# Mutating a nanobody against an IDEAL domain-containing protein

The target is an IDEAL domain-containing protein from Exiguobacterium.

Target sequence: MTERKQRFLRRILTYYTLKRRESKWIIDYWLRNDSKLEQVHFVQNAMFAPKAMIITTYGFDADPFLFKKGEVKTTDPEKAYHDIRLTDEPLYIELNFQGMMMDDEYLSLLEENPFRPEVAVEPKLADAAMNFIAATVNRQEEERLVRLIDEALDARDKHRFQSLSDELRIIRSQL

Starting nanobody, numbered sequentially rather than by an antibody scheme: DVQLQASGGGSVQAGGSLRLSCVASQNISTIIAMGWYRQVPGSQRERVALIVGTRLFYAGSVEGRFTISRDNAKNSIYLQMNNLKPEDSAVYYCRAFKGDGYWGQGTQVTVSS

Co-folded model of the target and the binder:
Amino acid sequence: MTERKQRFLRRILTYYTLKRRESKWIIDYWLRNDSKLEQVHFVQNAMFAPKAMIITTYGFDADPFLFKKGEVKTTDPEKAYHDIRLTDEPLYIELNFQGMMMDDEYLSLLEENPFRPEVAVEPKLADAAMNFIAATVNRQEEERLVRLIDEALDARDKHRFQSLSDELRIIRSQL
Amino acid sequence: DVQLQASGGGSVQAGGSLRLSCVASQNISTIIAMGWYRQVPGSQRERVALIVGTRLFYAGSVEGRFTISRDNAKNSIYLQMNNLKPEDSAVYYCRAFKGDGYWGQGTQVTVSS
């Protein structure tokens, strides 16, 4: 795991430019300190975590840098650098770079963010809810279609009922 | 290690539908990213659909026609393929992004004109 994180971070530094140059100090530090890097977790929505960081490269429209520790936030990578050197705590990082969803190594490093509210729900129920939430737009469309189907049934409109039912079948296959 | 078994391929007329299934040997609830890929002989494997946590991504050529979904209780992901076209003919592979990334066996999809 740590070797995969190292390989990935070296590739990021080789092919991307960080929006805040000082963020390189943090990544270089992790590359030299395996025990610290082992506590770095790549996640989506890192700001839900009590200790979190956003690092962004050019080509991606997001905050250049953000570090959070409890209720305290800073956009100064130097302050973050000093904190991570002096502490041994899990750190949850949201790394933003162009093409990240096409990057197989990054996708393989992603972990579930344990601080999202949905994680506290029973795992089986949480999985079902996450699948429905993943299609939030489709869920709203599903609710609209169900209502319209009921209206078509009340109106005895067979043609409209069949059309709406076909649409609903498609939307439900996406959930 | 996660073993993957893809199925559901076959031959279909243009405009038809198929549903591909991929069953994992282990619990997939901790695997954040999973996807479907396809390959035509002589070409590189291309990504068709990806699910990352709650987010869904599709290749432009299949958007609106294909749907990826997952069922963690059944350790499975699916690819519903509607309005199939001859250019969709390929070997389809599923993938779990864990460690070095695991590929499933391919399943052949053939769409006749």
């Amino acid at each position: 795991m740590t070797e995969r994180k190292q390989r990935f971070l070296r590739r990021i530094l080789t092919y991307y430019t960080l929006k805040r140059r000082e963020s390189k100090w943090i990544i270089d530090y992790w590359l030299r300190n395996d025990s610290k890097l082992e506590q770095v977790h790549f996640v989506q929505n890192a700001m839900f975590a009590p200790k979190a960081m956003i690092i962004t490269t050019y080509g991606f429209d997001a905050d250049p840098f953000l570090f959070k520790k409890g209720e305290v936030k800073t956009t100064d990578p130097e302050k973050a650098y000093h904190d991570i050197r002096l502490t041994d705590e899990p750190l949850y990082i949201e790394l933003n770079f162009q093409g990240m969803m096409m990057d197989d190594e990054y996708l393989s490093l992603l972990e579930e963010n344990p601080f999202r509210p949905e994680v506290a729900v029973e795992p089986k129920l949480a999985d079902a809810a996450m699948n429905f939430i993943a299609a939030t737009v489709n869920r709203q469309e599903e609710e609209r279609l169900v209502r319209l189907i009921d209206e078509a049934l009340d109106a005895r409109d067979k043609h409209r009922f069949q059309s709406l039912s076909d649409e609903l079948r498609i939307i439900r296959s996406q959930l | 290690d996660v073993q993957l078994q893809a199925s559901g391929g076959g031959s279909v007329q243009a405009g038809g539908s198929l549903r591909l299934s991929c069953v994992a040997s282990q619990n997939i609830s901790t695997i954040i990213a999973m996807g479907w890929y396809r390959q035509v002989p002589g070409s590189q494997r291309e990504r068709v659909a990806l699910i990352v946590g709650t987010r869904l991504f599709y290749a432009g050529s299949v958007e609106g026609r294909f749907t990826i979904s997952r069922d963690n209780a059944k350790n499975s992901i699916y690819l519903q393929m509607n309005n199939l076209k001859p250019e969709d003919s390929a070997v389809y592979y599923c993938r779990a992004f864990k460690g070095d990334g695991y590929w499933g066996q391919g399943t052949q999809v053939t769409v006749s004109s």

All structures and effects on binding described here come from computation, not from measurement.

## 1. V52M

Val52, in the nanobody's CDR2, rests against target Met101. With methionine in its place, predicted affinity is higher, and this variant becomes the working design.

Met52 still touches target Met101, but the nanobody shifts. Framework Tyr37 now hydrogen-bonds to target Asp104, while binder Ala33 and Leu50 leave target Leu107. The longer, flexible side chain may help by changing how the whole binding face sits.

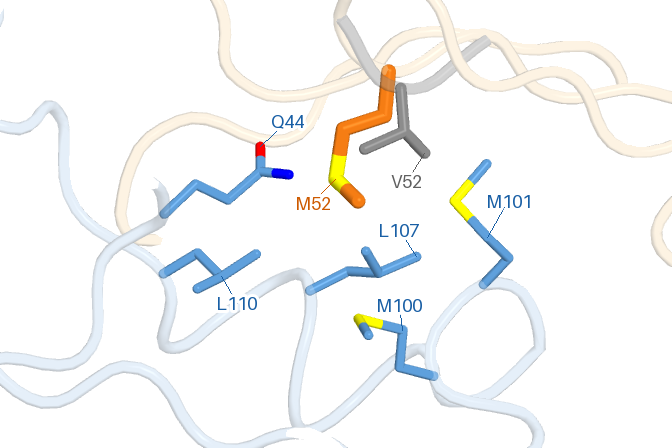
V52M near target Met100, Met101 and Leu107, with the old binder overlaid on the new pose, the old side chain gray, the new one orange and target residues blue. Each close-up shows one of several predicted models, with close polar atoms joined by dashes; the description keeps to bonds found in a majority of the models.

## 2. M52A

Binder Met52, lying against target Met101, is shortened to alanine. The mutation is computed to be unfavorable, so methionine stays.

Ala52 still reaches target Met101, and its backbone hydrogen-bonds to target Gln44. However, the pose moves and binder Tyr37 loses target Asp104. Alanine, like valine, may be too short to support the arrangement that methionine allows.

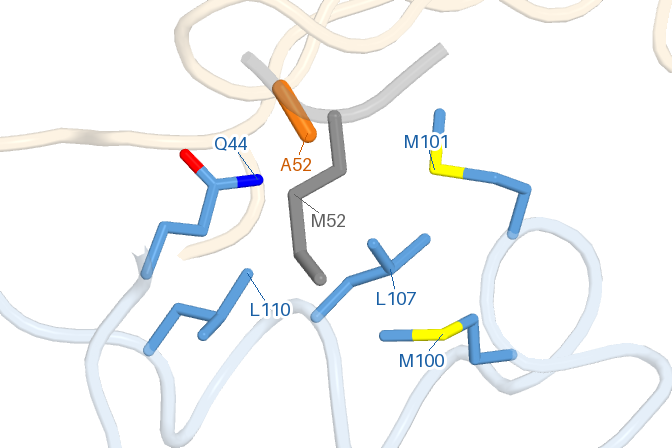
M52A with target Gln44, Met100, Met101 and Leu107.

## 3. I32L+R95K

Ile32 in CDR1 touches the target's Leu110, Glu111 and Glu112, and Arg95 in CDR3 forms a salt bridge with target Asp104. Changing both brings a large predicted loss, and neither mutation is kept.

No reliable pose emerges, so there are no contacts to interpret. Both swaps are chemically conservative, but leucine branches differently and lysine lacks arginine's broad hydrogen-bonding group. Either could be responsible.

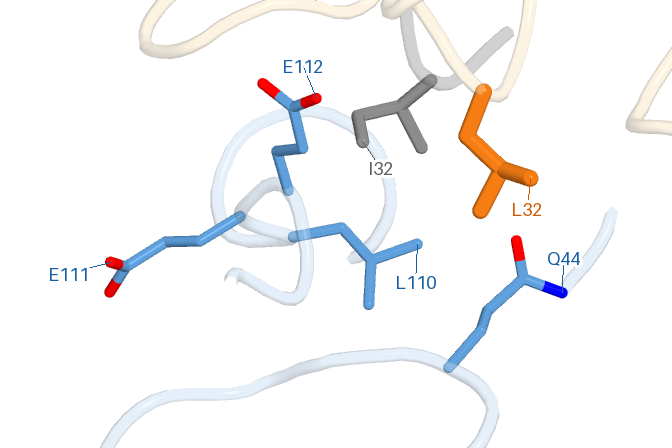
I32L overlaid on the earlier design's pose, beside target Leu110, Glu111 and Glu112.

## 4. I32V+D100G

Binder Ile32, on the target's Leu110–Glu112 loop, loses a methyl group. CDR3 Asp100, which pairs with target Arg4 and shares a backbone hydrogen bond with target Ser108, loses its side chain. The calculation favors the pair, and both enter the working design.

Val32 keeps target Leu110 and Glu111, while binder Thr30 takes over the contact with Glu112. Gly100 gives up the salt bridge but retains the backbone bond. Smaller residues may fit this surface better, although this variant cannot divide the credit.

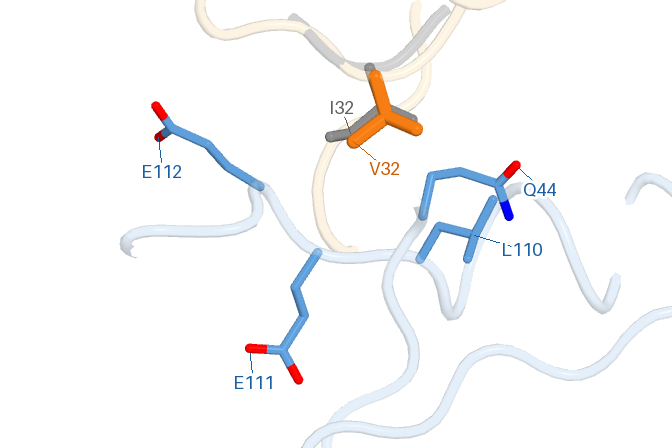
I32V with target Leu110, Glu111 and Glu112.

## 5. G100T

Threonine replaces binder Gly100, whose backbone bonds to that of target Ser108. Predicted affinity is lower, and glycine is retained.

The bond survives, and the backbones of binder Asn72 and Gly99 add hydrogen bonds to target Asp127 and Arg4, respectively. The contacts therefore do not explain the result. Possibly a beta-branched residue strains a loop shape that glycine adopts easily.

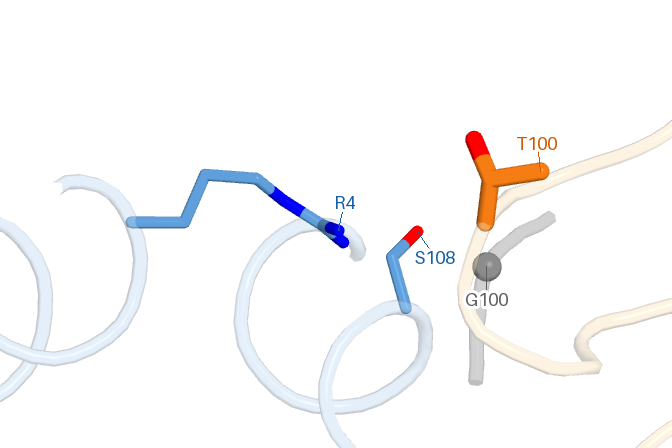
G100T with target Arg4 and Ser108.

## 6. S29L+G99N

Ser29 in CDR1 has no consistent contact with the target, while Gly99 in CDR3 shares a backbone hydrogen bond with target Leu110. Together the mutations are predicted to be beneficial, and both are carried forward.

In a shifted pose, Leu29 lies against target Met130 and its backbone bonds to target Arg116. Asn99 preserves the bond to Leu110 and also touches target Glu111. The new hydrophobic pairing and the wider contact with the loop are both plausible sources of the gain.

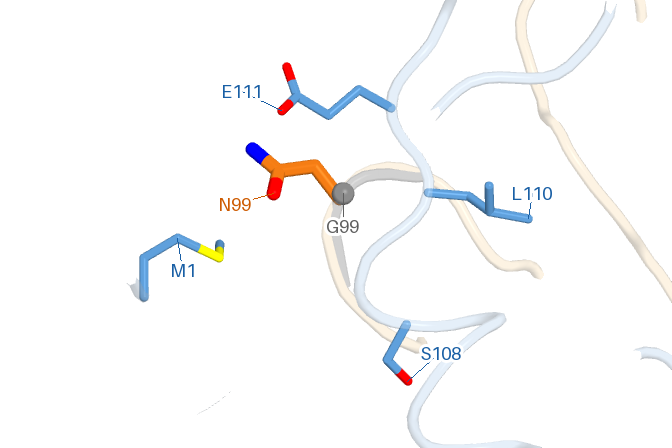
G99N near target Leu110 and Glu111, with the old binder overlaid on the new pose.

## 7. M52H+K98I

In the working design, Met52 now touches target Gln44, Met100 and Met101, and CDR3 Lys98 forms a salt bridge with target Glu112. This variant is disfavored by the calculation and is set aside.

His52 hydrogen-bonds to target Gln44 and the Met101 backbone but loses Met100. Ile98 only grazes target Leu110 and Glu112, and the pose moves. The new polar bonds may not repay the lost charge pair and hydrophobic contact.

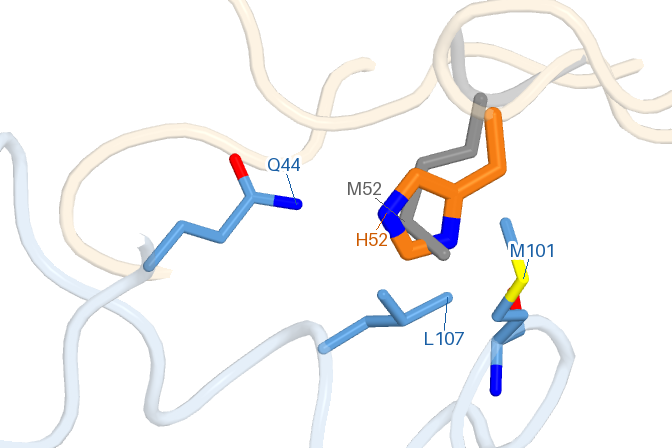
M52H near target Gln44, Met101 and Leu107, with the old binder overlaid on the new pose.

## 8. M52V+G100D

Two binder positions return to their starting residues: Met52, against target Gln44, Met100 and Met101, and Gly100, bonded to the backbone of target Ser108. Predicted affinity is much lower, so the working design stands.

Of those three partners, Val52 keeps only Met101, and binder Leu50 loses target Met101 and Leu107 as the pose shifts. Asp100 recovers its salt bridge with target Arg4. An exposed charge pair competes with water and may be worth less than the lost packing.

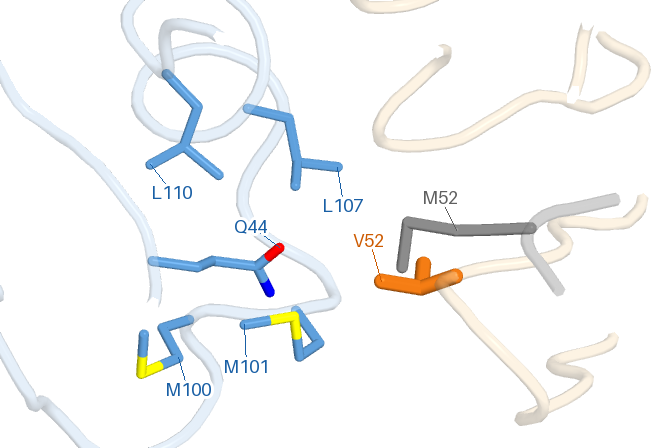
M52V with target Gln44, Met100, Met101 and Leu107.

## 9. R55Y+N99I

Arg55 in CDR2 lies against target Phe60 and Met101, close to the like charge of target Arg144. Binder Asn99 contacts target Leu110 and Glu111. The double mutation is predicted to be strongly deleterious and is dropped.

The nanobody cannot be placed with confidence, leaving the cause unclear. Removing an apparent charge repulsion does not guarantee a predicted gain, especially when that residue also provides packing and a second position changes with it.

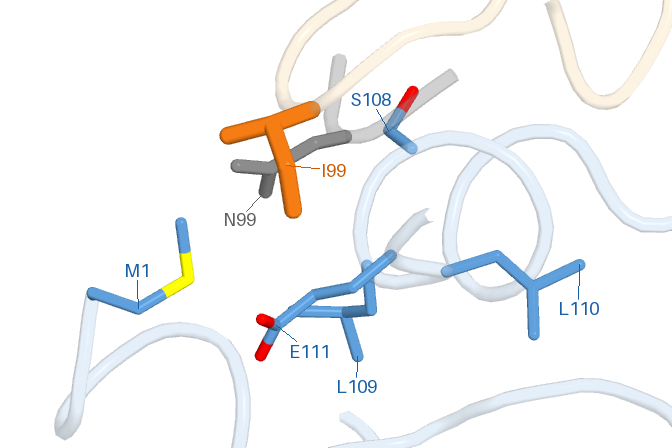
N99I with target Ser108, Leu109, Leu110 and Glu111.

## 10. L29S+V32N

Two CDR1 residues become polar: Leu29, which touches target Met130, and Val32, which touches target Leu110 and Glu111. The result is a predicted loss, and both hydrophobic residues stay.

Ser29 keeps the backbone bond to target Arg116 but loses Met130. Asn32 remains on target Leu110 and hydrogen-bonds to the Glu111 backbone in a shifted pose. Reduced nonpolar contact is a likely cost, though the two mutations cannot be judged separately.

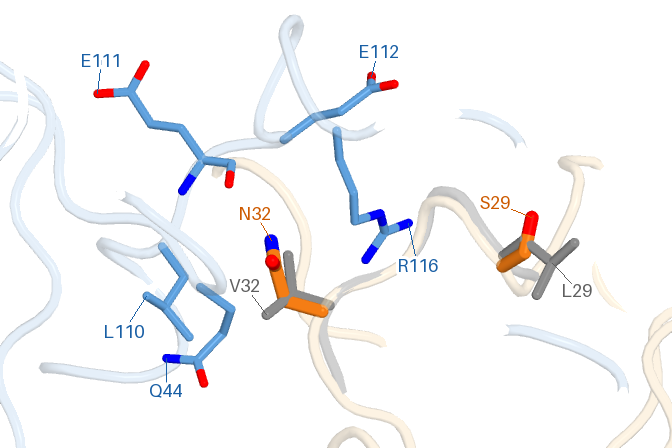
L29S+V32N near target Leu110, Glu111 and Arg116, with the old binder overlaid on the new pose.

## 11. M52F+N99G

An aromatic ring replaces binder Met52 beside target Gln44, Met100 and Met101, while binder Asn99, on target Leu110 and Glu111, reverts to glycine. The calculation strongly disfavors this combination, and it is not adopted.

Phe52 keeps methionine's partners and also reaches target Leu107 and Leu110. Its neighbors lose out: binder Leu50 leaves Leu107, and binder Phe57 leaves Met101. Gly99 holds its backbone bond but loses target Glu111. The rigid ring may crowd the patch, and the missing asparagine may also matter.

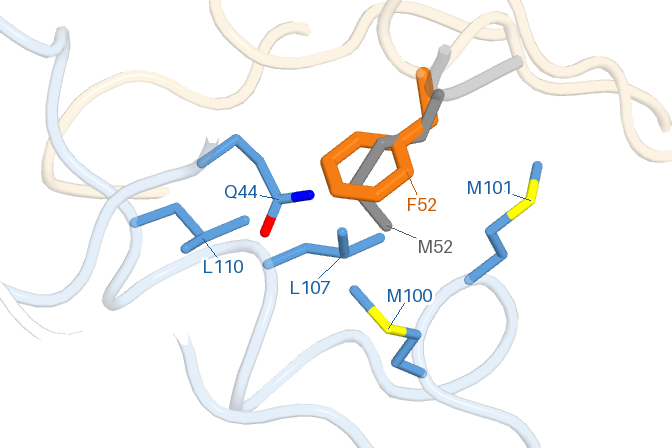
M52F with target Gln44, Met100, Met101, Leu107 and Leu110.

## 12. I28T+V32I

In CDR1, Ile28 makes no lasting target contact, while Val32 sits on target Leu110 and Glu111. These mutations are computed to be unfavorable together, leaving the working design unchanged.

Thr28 also finds no steady partner. Ile32 extends to target Glu112, but the pose shifts, binder Thr30 loses that residue, and binder Leu50 loses target Leu107. The extra methyl group may disturb packing beyond its own site.

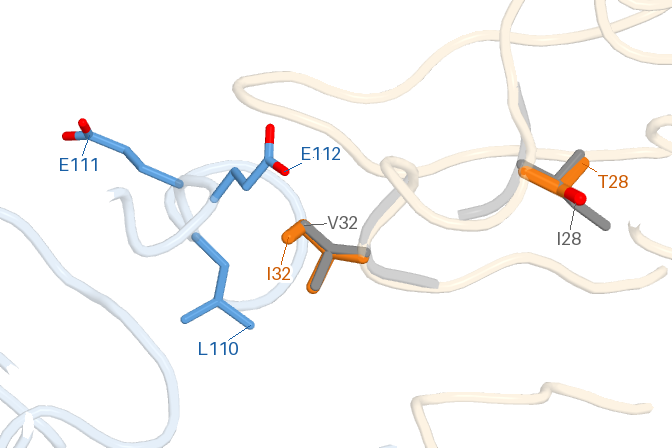
I28T+V32I with target Leu110, Glu111 and Glu112, and the old binder overlaid on the new pose.

## 13. L56N

Leu56 in CDR2 rests on Ile170 in a target helix. Asparagine, similar in size but polar, produces a large predicted loss, so leucine is kept.

Asn56 leaves Ile170 and only brushes target Met101. The nanobody moves, and binder Lys98 loses its salt bridge with target Glu112. This single mutation suggests that Leu56 is a hydrophobic anchor that helps orient the whole binder.

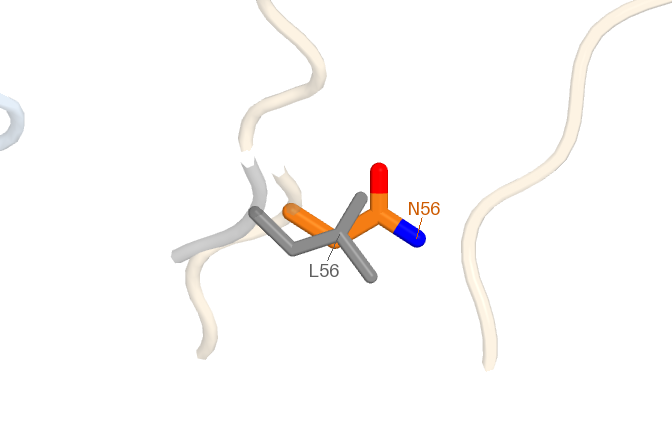
L56N with the old binder overlaid on the new pose and no target residue near enough to draw.

## 14. V32I

Binder Val32, on target Leu110 and Glu111, now changes to isoleucine alone. Predicted affinity is far lower, and valine remains.

Ile32 touches only target Leu110. As in variant 12, binder Thr30 loses target Glu112 and binder Leu50 loses target Leu107. With the mutation isolated, the case for a tight size limit at position 32 is stronger, and it seems likely that valine contributed to the gain in variant 4.

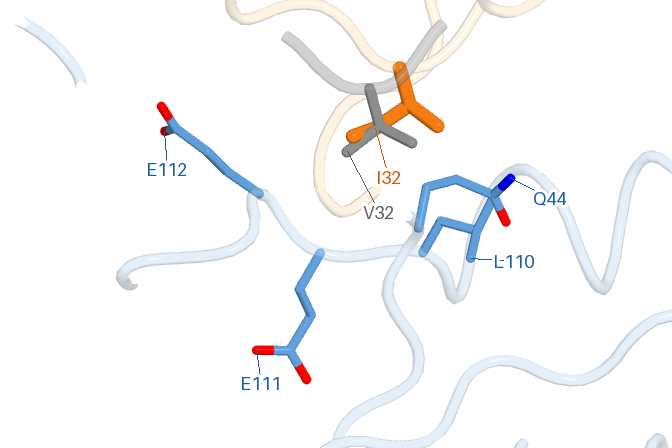
V32I with target Gln44, Leu110, Glu111 and Glu112.

## 15. R95Q

Binder Arg95, the salt-bridge partner of target Asp104, becomes neutral glutamine. The mutation is computed to be highly unfavorable and is discarded.

Gln95 scarcely reaches Asp104, and binder Tyr37 no longer lies against it in the shifted pose. Arginine's length and charge probably both matter. Unlike the dispensable bridge to target Arg4, this one appears to organize neighboring contacts.

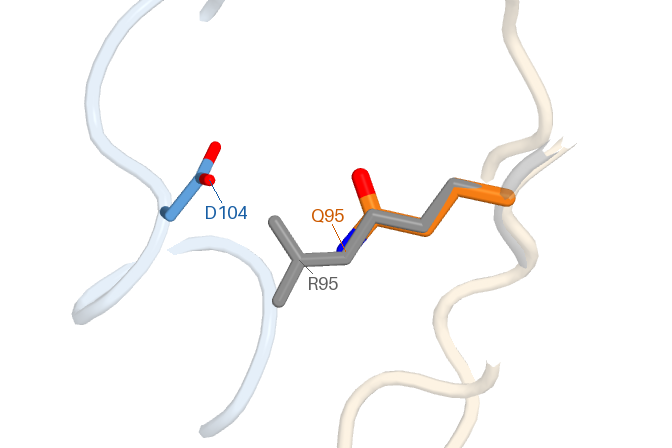
R95Q beside target Asp104, with the old binder overlaid on the new pose.

## 16. L29D+R55L

Binder Leu29, touching target Met130 and bonded through its backbone to target Arg116, becomes aspartate. Binder Arg55, on target Phe60 and Met101 near Arg144, becomes leucine. The pair is predicted to be severely deleterious, and neither is retained.

There is no dependable pose to inspect. A charge beside hydrophobic Met130 could be costly, as could losing arginine's long side chain. Both variants that replace Arg55 fare poorly, but each carries a second mutation.

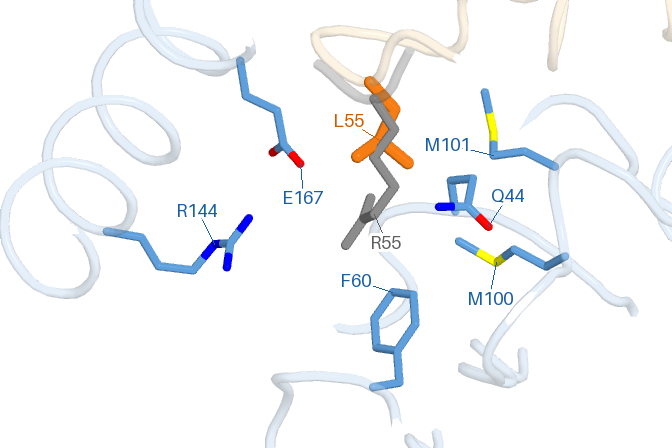
R55L overlaid on the earlier design's pose, near target Phe60, Met101 and Arg144.

## The resulting design and what the target prefers

The best design overall is variant 6, which carries S29L+I32V+V52M+G99N+D100G relative to the start. Its predicted affinity is much higher than the starting nanobody's, and its interface is modelled with confidence.

Final sequence: DVQLQASGGGSVQAGGSLRLSCVASQNILTIVAMGWYRQVPGSQRERVALIMGTRLFYAGSVEGRFTISRDNAKNSIYLQMNNLKPEDSAVYYCRAFKNGGYWGQGTQVTVSS

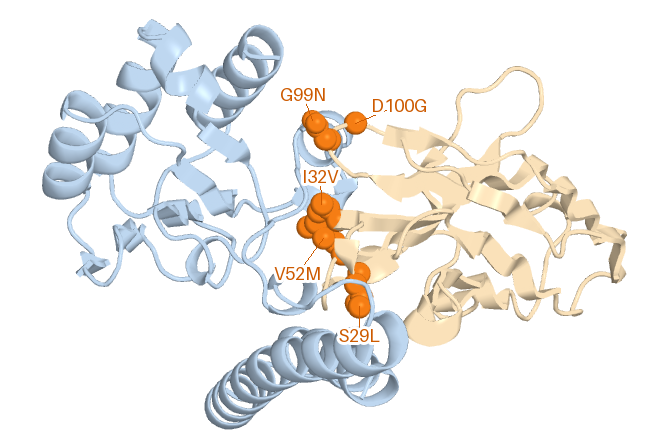
The final complex, with the target pale blue, the binder pale orange and side chains that differ from the start as orange spheres.

The predictions favor hydrophobic packing around target Met100, Met101, Met102 and Leu107, supplied by binder Leu50, Met52, Phe57 and Phe97. Position 52 does best with long, flexible methionine. Position 56 calls for a nonpolar side chain against target Ile170, and position 32 for compact valine against target Leu110 and Glu111.

Among polar contacts, the clearest preference is for binder Arg95 opposite target Asp104, which framework Tyr37 and Arg47 also engage. CDR3 bonds through its backbone to target Ser108 and Leu110, with glycine preferred at position 100. Binder Leu29, Arg55, Lys98 and Asn99 are reasonable to keep, though their support comes only from paired mutations.

The calculations argue against shortening residue 52, enlarging residue 32, making residue 56 polar or neutralizing residue 95. More tentatively, they disfavor rings at 52 and polar or charged residues at 29. On this target, an added contact is not enough for a predicted gain, and the favored side chains tend to be those that fit alongside their neighbors.